Side-chain swaps in a minibinder against an archaeal protein adenylyltransferase

The target was a protein adenylyltransferase from Archaea: MTTQKEIIRTLRRTLPHLMATYGVKRMGLFGSFAKGTSREDSDVDILVEFKKPVGFEFIELAEYIEELLGRRVDILTSEGIKSIRFKEVASDIERSMIYV

The starting minibinder was: QKYAYLRFDLKELEEFIKDPSGDEELRALIREAEDIISNDDLSDEERSEEKHKLRRDIKEFVRKEKERGDPDVEDEARVIFLIWNLISLMALR

This is the structural model for those sequences.
Amino acid sequence: MTTQKEIIRTLRRTLPHLMATYGVKRMGLFGSFAKGTSREDSDVDILVEFKKPVGFEFIELAEYIEELLGRRVDILTSEGIKSIRFKEVASDIERSMIYV
Amino acid sequence: QKYAYLRFDLKELEEFIKDPSGDEELRALIREAEDIISNDDLSDEERSEEKHKLRRDIKEFVRKEKERGDPDVEDEARVIFLIWNLISLMALR
């Protein structure tokens, strides 16, 4: 069973490569794995902050992380979080965030 | 409606659909996202399956656009960002 600890360890180990190859500035885990409410079929919810705006490169990043973790991932960008109009939803994400 | 907080972002996507020069395949992706968000009858499992299908369709769209060369990709990338972030937000609720 994939655990929060395993996800965080794996992402931290890989972060230098993600920064170099995909322009990642910062990453965080949120959602069910961060809250400890995950199920066997839960997706991994990951926030990604990029150093500069990206085009389709976030899709390639998502595919890479899915292969790395052996699970489907949801990638939310820092721009996506800034687009949330309901502050309660944005606050819930920030409260659960575990930065890598 | 369970995902009412996403309706403003859906409205932004609907403006892209109104542009007649827009890619028809991109419009189909937007409609797919709208169907997932607006359908209160889906179970959590069904919604997850539809979300994953949409992600596969997005990946295939991006693959095709990369092979075709680069028309006006910046607007397409923004729409894809919005769709992807919207369906990621559904996983929180």

All structures and outcomes described here came from computation, and none was measured in an experiment.

The first variant made the swap S48K in the binder's third helix, where Ser48 had no lasting contact with the target. It ranked about level with the starting design, which remained the running best. The lysine formed a salt bridge with target Asp41 and a hydrogen bond to its backbone, but these brought no evident benefit.

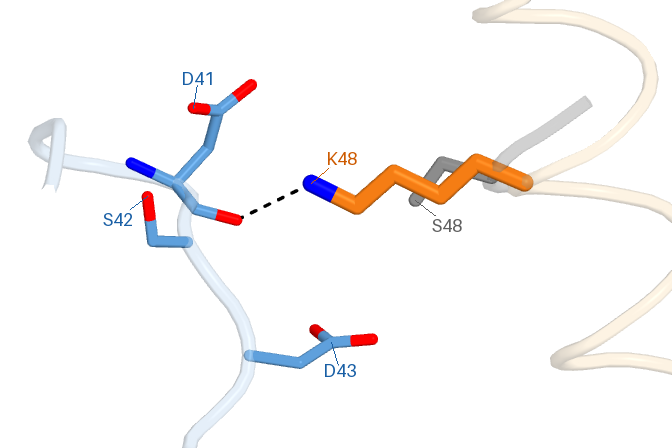
S48K beside target Asp41, Ser42 and Asp43, with the old side chain gray, the new one orange and target residues blue. Throughout, dashed lines are the polar contacts of just the one model drawn; a bond that most other predictions lack is treated as absent in the text.

F81E, in the fourth helix, replaced a phenylalanine that lay against target Val54 and Phe58. The variant ranked higher and became the running best. The glutamate still touched Phe58 and now also met target Thr77, with a hydrogen bond. The position probably suited a side chain combining a nonpolar stem with a polar tip.

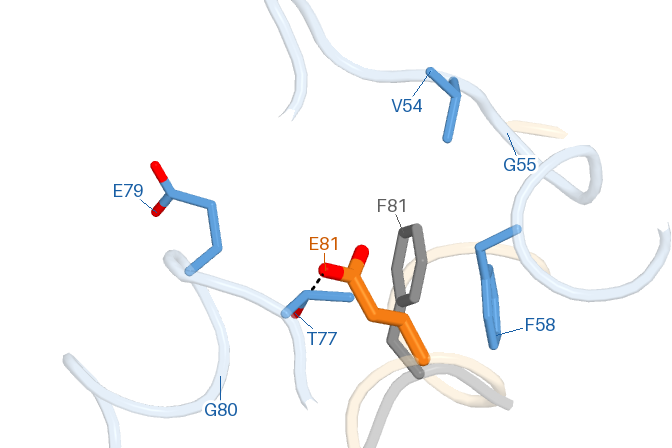
F81E with target Val54, Phe58, Thr77 and Gly80.

E49N, R55K and I80V came together. In the third helix, Glu49 had formed a salt bridge with target Arg72, while Arg55 had paired with target Glu66 and Asp74 and hydrogen-bonded to the target's Val73 backbone. Ile80, in the fourth, had touched target Phe56. This variant was expected to be a stronger binder, and all three swaps were carried forward. Asn49 made no lasting contact, Lys55 kept the Asp74 bridge, and Val80 touched target Phe56 and Phe58. Binder Val62, Glu65 and Leu89 also gained packing contacts, suggesting a closer overall fit, though no single swap could be credited.

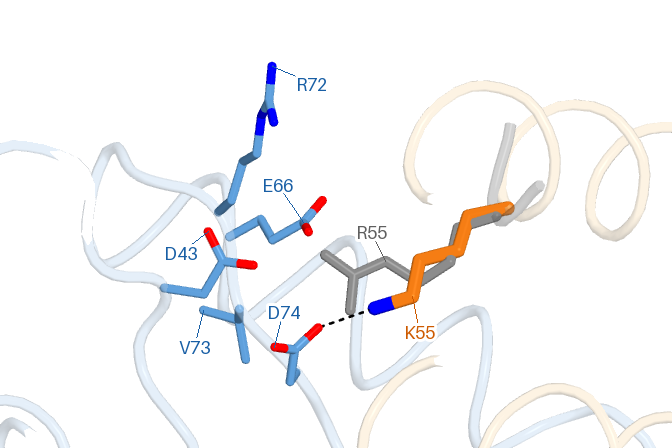
R55K with target Glu66, Val73 and Asp74.

The next variant combined H52N in the third helix with A77S and L82I in the fourth. His52 had rested on target Arg72, Ala77 had sat against target Gly55 and Phe56, and Leu82 had grazed target Gly80, Ser83 and Ile84. It ranked lower and was dropped. Asn52 and Ser77 kept the same partners, Ile82 had none, and contacts with target Arg85, Phe56 and Ile81 were lost elsewhere. A polar serine may have suited the Phe56 surface poorly, but its effect was not isolated.

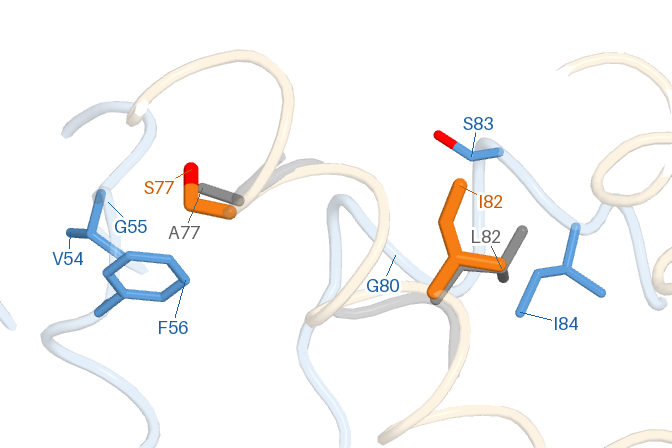
A77S and L82I with target Gly55, Phe56, Gly80, Ser83 and Ile84.

K59T changed a third-helix lysine that formed salt bridges with target Glu63 and Glu66. The prediction was a weaker binder, so the lysine stayed. Threonine touched target Ile59 instead, and other contacts rearranged. A short, neutral side chain probably could not make up for the lost charge pairing.

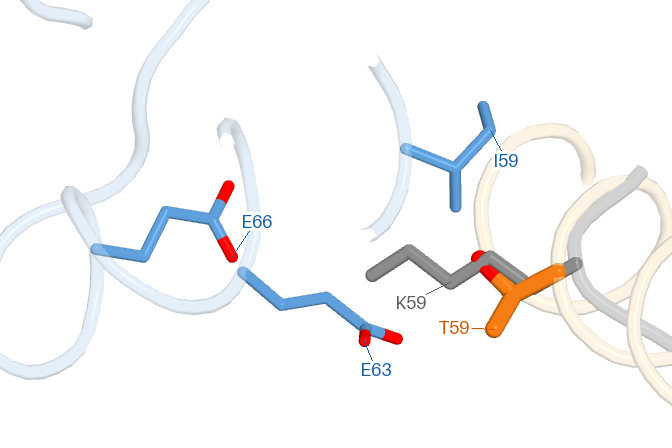
K59T with target Ile59, Glu63 and Glu66.

Y5W and D9L in the first helix were tried with L92V in the terminal loop. Tyr5 had touched target Phe86 and Val89, Asp9 had met target Ile84 and Arg85 and hydrogen-bonded to the latter's backbone, and Leu92 had lain against target Phe30 and Ile93. The combination ranked lower and was set aside. Trp5 added contact with Ile84, but Leu9 lost Arg85 and Val92 no longer reached Ile93. Either loss could have contributed.

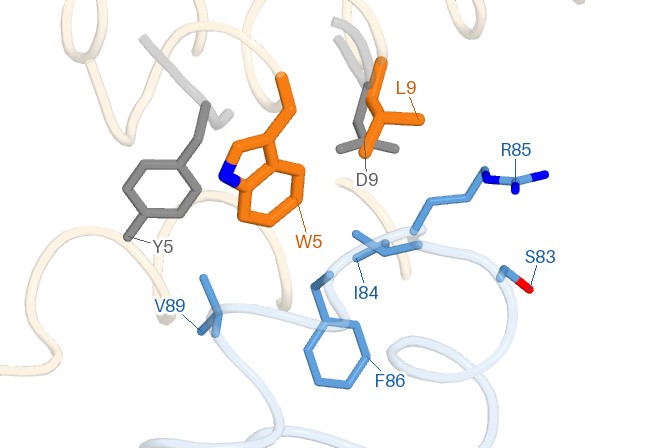
D9L and Y5W with target Ile84, Arg85, Phe86 and Val89.

V73Y enlarged a fourth-helix residue that leaned on target Phe56. The ranking hardly moved, and the running best stood. Tyrosine kept that contact and binder Lys66 also reached Phe56, while binder Lys59 lost its bridge to target Glu66, so gain and loss may have cancelled.

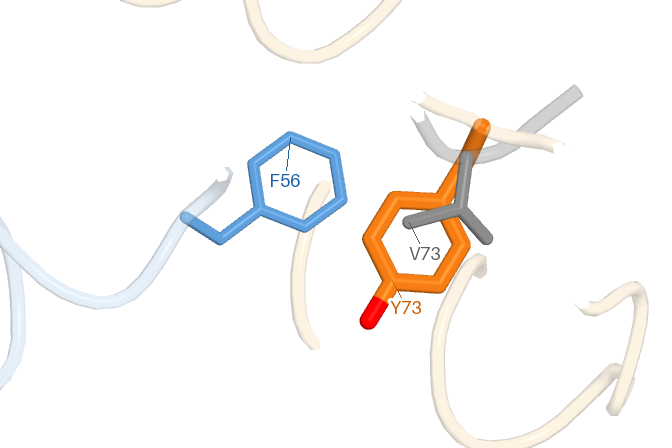
V73Y beside target Phe56.

N85Y replaced a fourth-helix asparagine that nestled against target Leu76 and Gly80 and hydrogen-bonded to the backbone and side chain of target Thr77. This variant ranked far lower and was discarded. The tyrosine touched only target Ser83, and the binder shifted, gaining contacts around target Asp43 and Arg72 but losing others at Phe56 and Glu66. The ring was probably too bulky for the site.

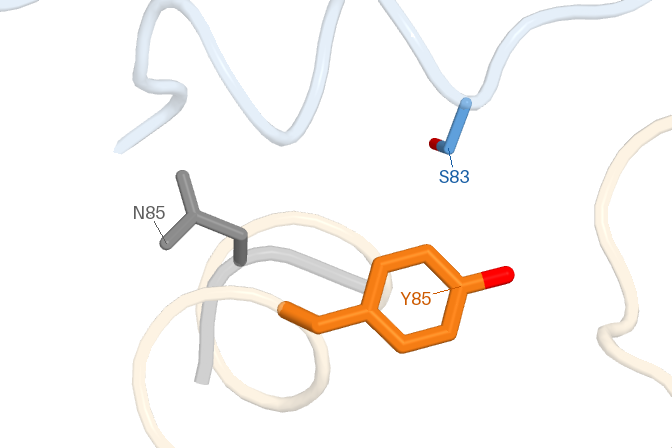
N85Y near target Ser83, with the old binder laid onto the new pose.

N85T exchanged the same asparagine, with its bonds to target Thr77, for another small polar residue. It was expected to be a weaker binder and was not kept. Threonine preserved the packing against target Leu76 and Gly80 but not the hydrogen bonds. Fitting the space was apparently not enough without the reach and geometry of the amide.

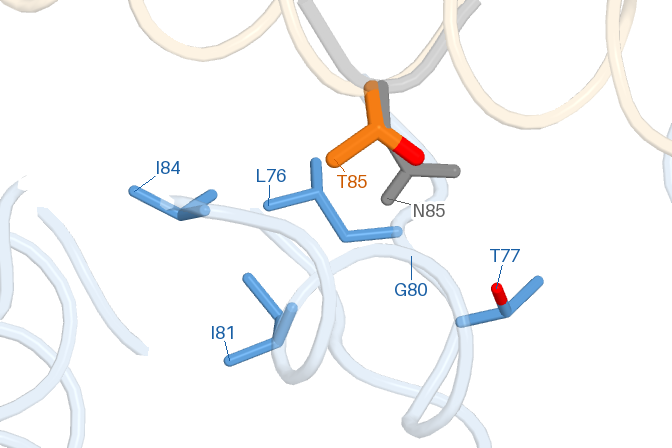
N85T with target Leu76, Thr77 and Gly80.

V80A, L89I and L92Y altered the fourth helix and the loop after it. Val80 had touched target Phe56 and Phe58, Leu89 had sat among target Leu76, Ile81, Ile84 and Val89, and Leu92 had met target Phe30 and Ile93. The variant ranked far lower, leaving the running best unchanged. Ala80 lost contact and Ile89 kept only Leu76 and Ile84, while Tyr92 held its partners and added target Gly31. Thinner hydrophobic packing was a likely cause, though the swaps were not separated.

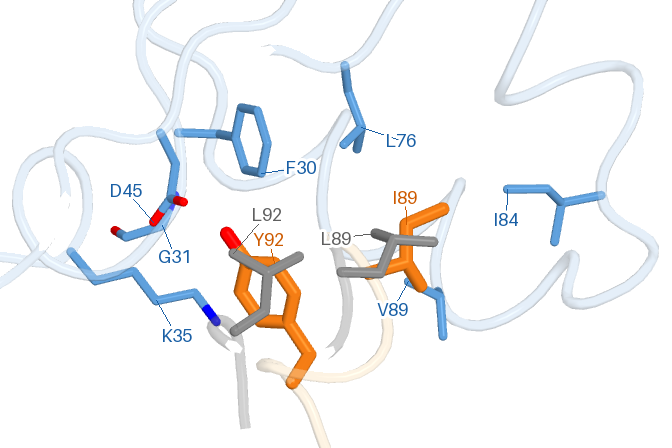
L92Y and L89I with target Phe30, Gly31, Leu76, Ile84 and Val89.

S88I changed a fourth-helix serine lying against target Asp74. It ranked higher and became the running best. Isoleucine kept that contact and reached target Leu76, probably extending the hydrophobic surface buried between the proteins. Binder Lys51 also settled against Asp74, and binder Lys55 gained a hydrogen bond to the target's Val73 backbone.

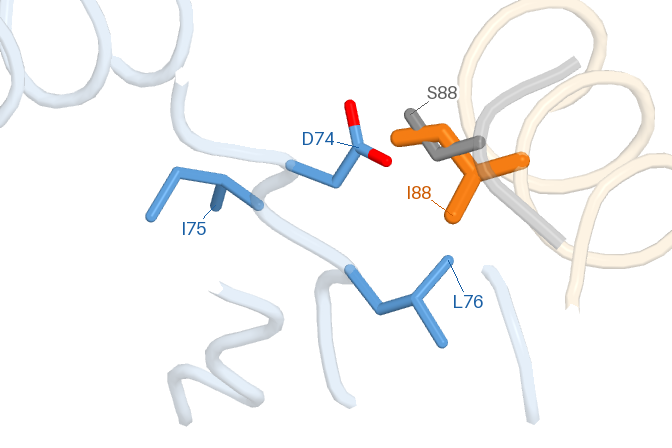
S88I with target Asp74, Ile75 and Leu76.

E60A removed a third-helix glutamate that had no stable partner on the target. The ranking was essentially unchanged, and the swap was not adopted. Alanine made no contact either, as would be expected outside the interface.

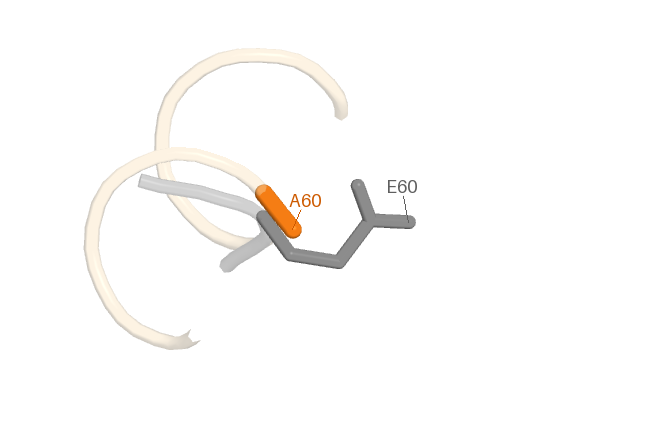
E60A, with no target residue near enough to draw.

R56D reversed the charge of another third-helix residue without a lasting target contact. This too ranked about the same and was left behind. Aspartate found no partner, and small contact changes elsewhere seemed to matter little.

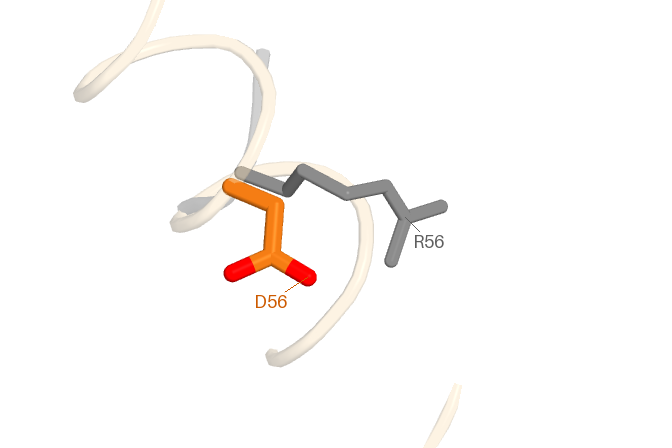
R56D, with no target residue within drawing distance.

H52E replaced the histidine that rested on target Arg72 and, in the running best, hydrogen-bonded to it. Predicted binding was about equal, so histidine stayed. Glutamate formed a salt bridge with Arg72 but also sat near target Asp43 and Asp74, whose like charges may have offset the attraction.

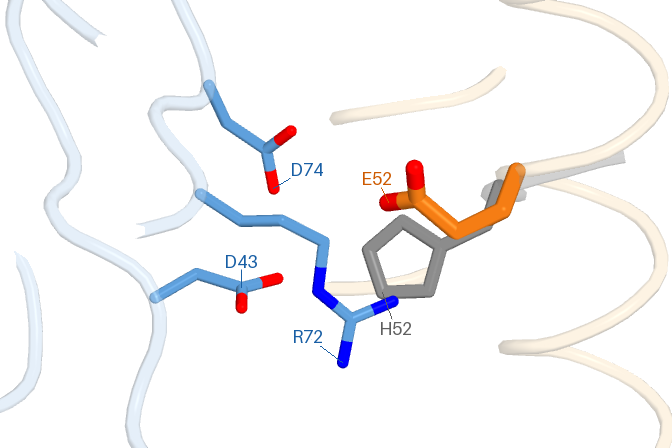
H52E with target Asp43, Arg72 and Asp74.

E12Y, K66Q and L86F spanned the first, third and fourth helices. Glu12 had formed a salt bridge with target Arg85, Lys66 had paired with target Glu60, and Leu86 had touched target Ile84. The variant ranked lower and was dropped. Tyr12 only brushed Arg85, Gln66 hydrogen-bonded to Glu60 and touched target Phe56, and Phe86 stayed on Ile84. The lost salt bridges were a plausible cause, though neither was isolated here.

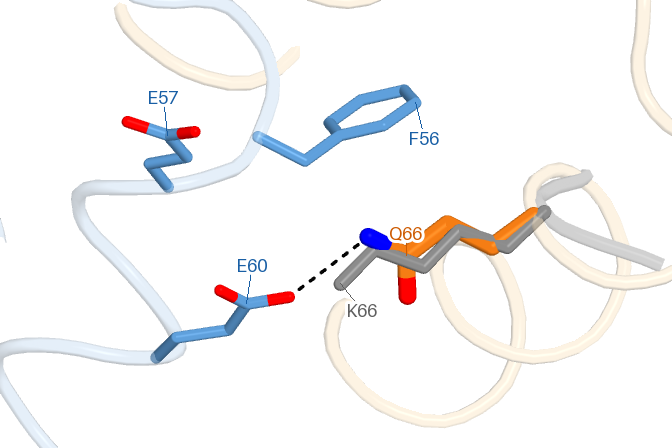
K66Q with target Phe56, Glu57 and Glu60.

K51Y swapped a third-helix lysine that bridged target Asp43 and Asp74. A weaker binder was predicted, and the running best stood. Tyrosine made no lasting contact, suggesting that this acidic patch called for a positive charge.

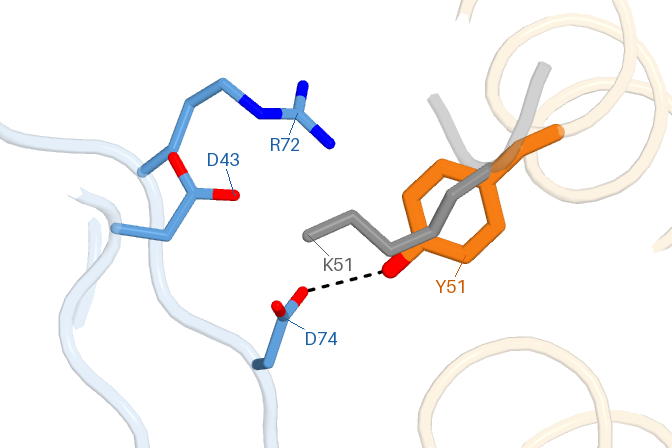
K51Y with target Asp43, Arg72 and Asp74.

K66F changed only the lysine paired with target Glu60. It ranked far lower and was rejected. Phenylalanine found no partner, the binder shifted, and binder Lys51, Lys55 and Lys59 each lost contacts. The salt bridge may have helped hold the whole third helix in position.

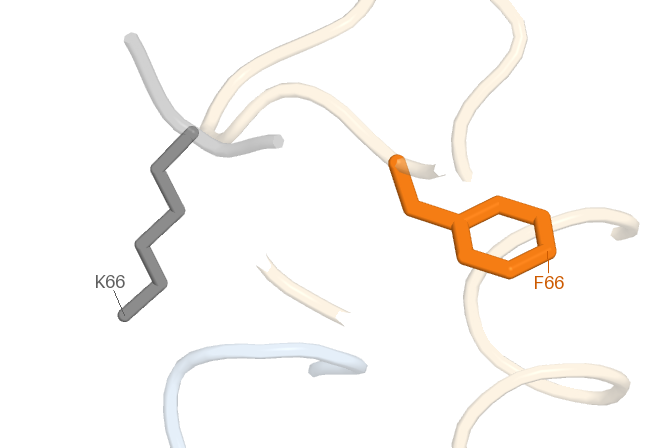
K66F, with the old binder laid onto the new pose and no target residue near enough to draw.

K51L put an aliphatic residue in place of the lysine bridging target Asp43 and Asp74. It ranked lower and was not kept. Like tyrosine, leucine failed to engage the target, and binder His52 and Lys55 lost their hydrogen bonds to target Arg72 and Val73. That such different shapes both fared worse pointed to the missing charge.

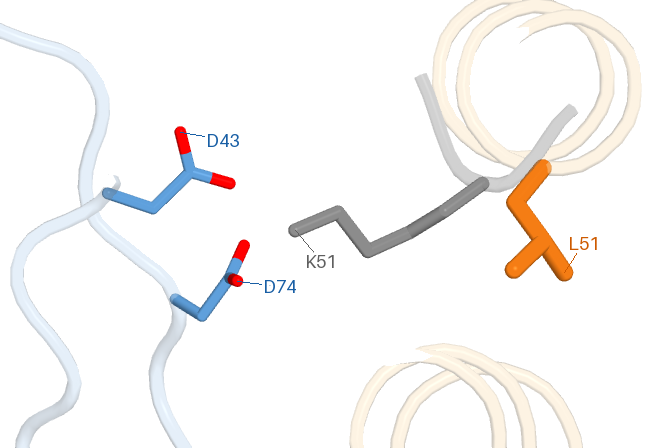
K51L with target Asp43 and Asp74.

The overall best design carried E49N, R55K, I80V, F81E and S88I, and ranked far higher than the start, with a confidently predicted interface: QKYAYLRFDLKELEEFIKDPSGDEELRALIREAEDIISNDDLSDEERSNEKHKLKRDIKEFVRKEKERGDPDVEDEARVVELIWNLIILMALR

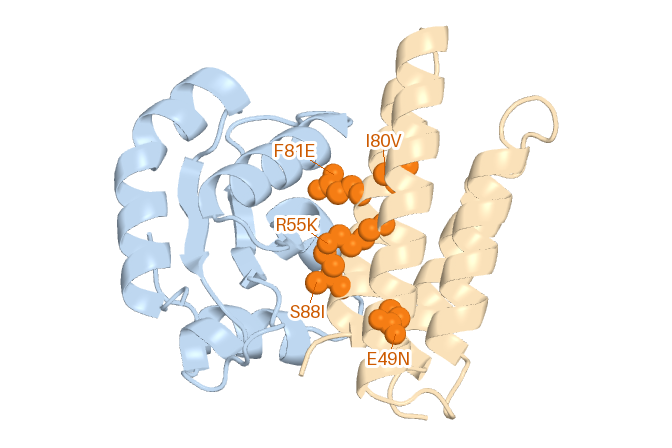
The whole final complex, with the target pale blue, the binder pale orange and side chains that differ from the start as orange spheres.

The predictions favored a binder that met the target's acidic residues with positive charge from its third helix: Lys51 and Lys55 at target Asp43 and Asp74, Lys59 at target Glu63 and Glu66, and Lys66 at target Glu60. From the fourth helix they favored close nonpolar packing, with Ala77, Val80 and Trp84 around target Phe56 and Phe58, and Ile88 and Leu89 on target Leu76. Within that surface, target Thr77 was best served by hydrogen bonds from binder Glu81 and Asn85. Binder Tyr5, Glu12 and Leu92 covered target Phe86, Arg85 and Phe30, respectively, although these positions, like 77, 80 and 89, were changed only in combinations, and Trp84 was never varied.

The swaps to avoid, by these predictions, were neutral residues at binder positions 51, 59 and 66, a bulky ring or a shorter side chain at 85, and probably any thinning of the hydrophobic face. New salt bridges from positions 48 and 52 offered no predicted advantage.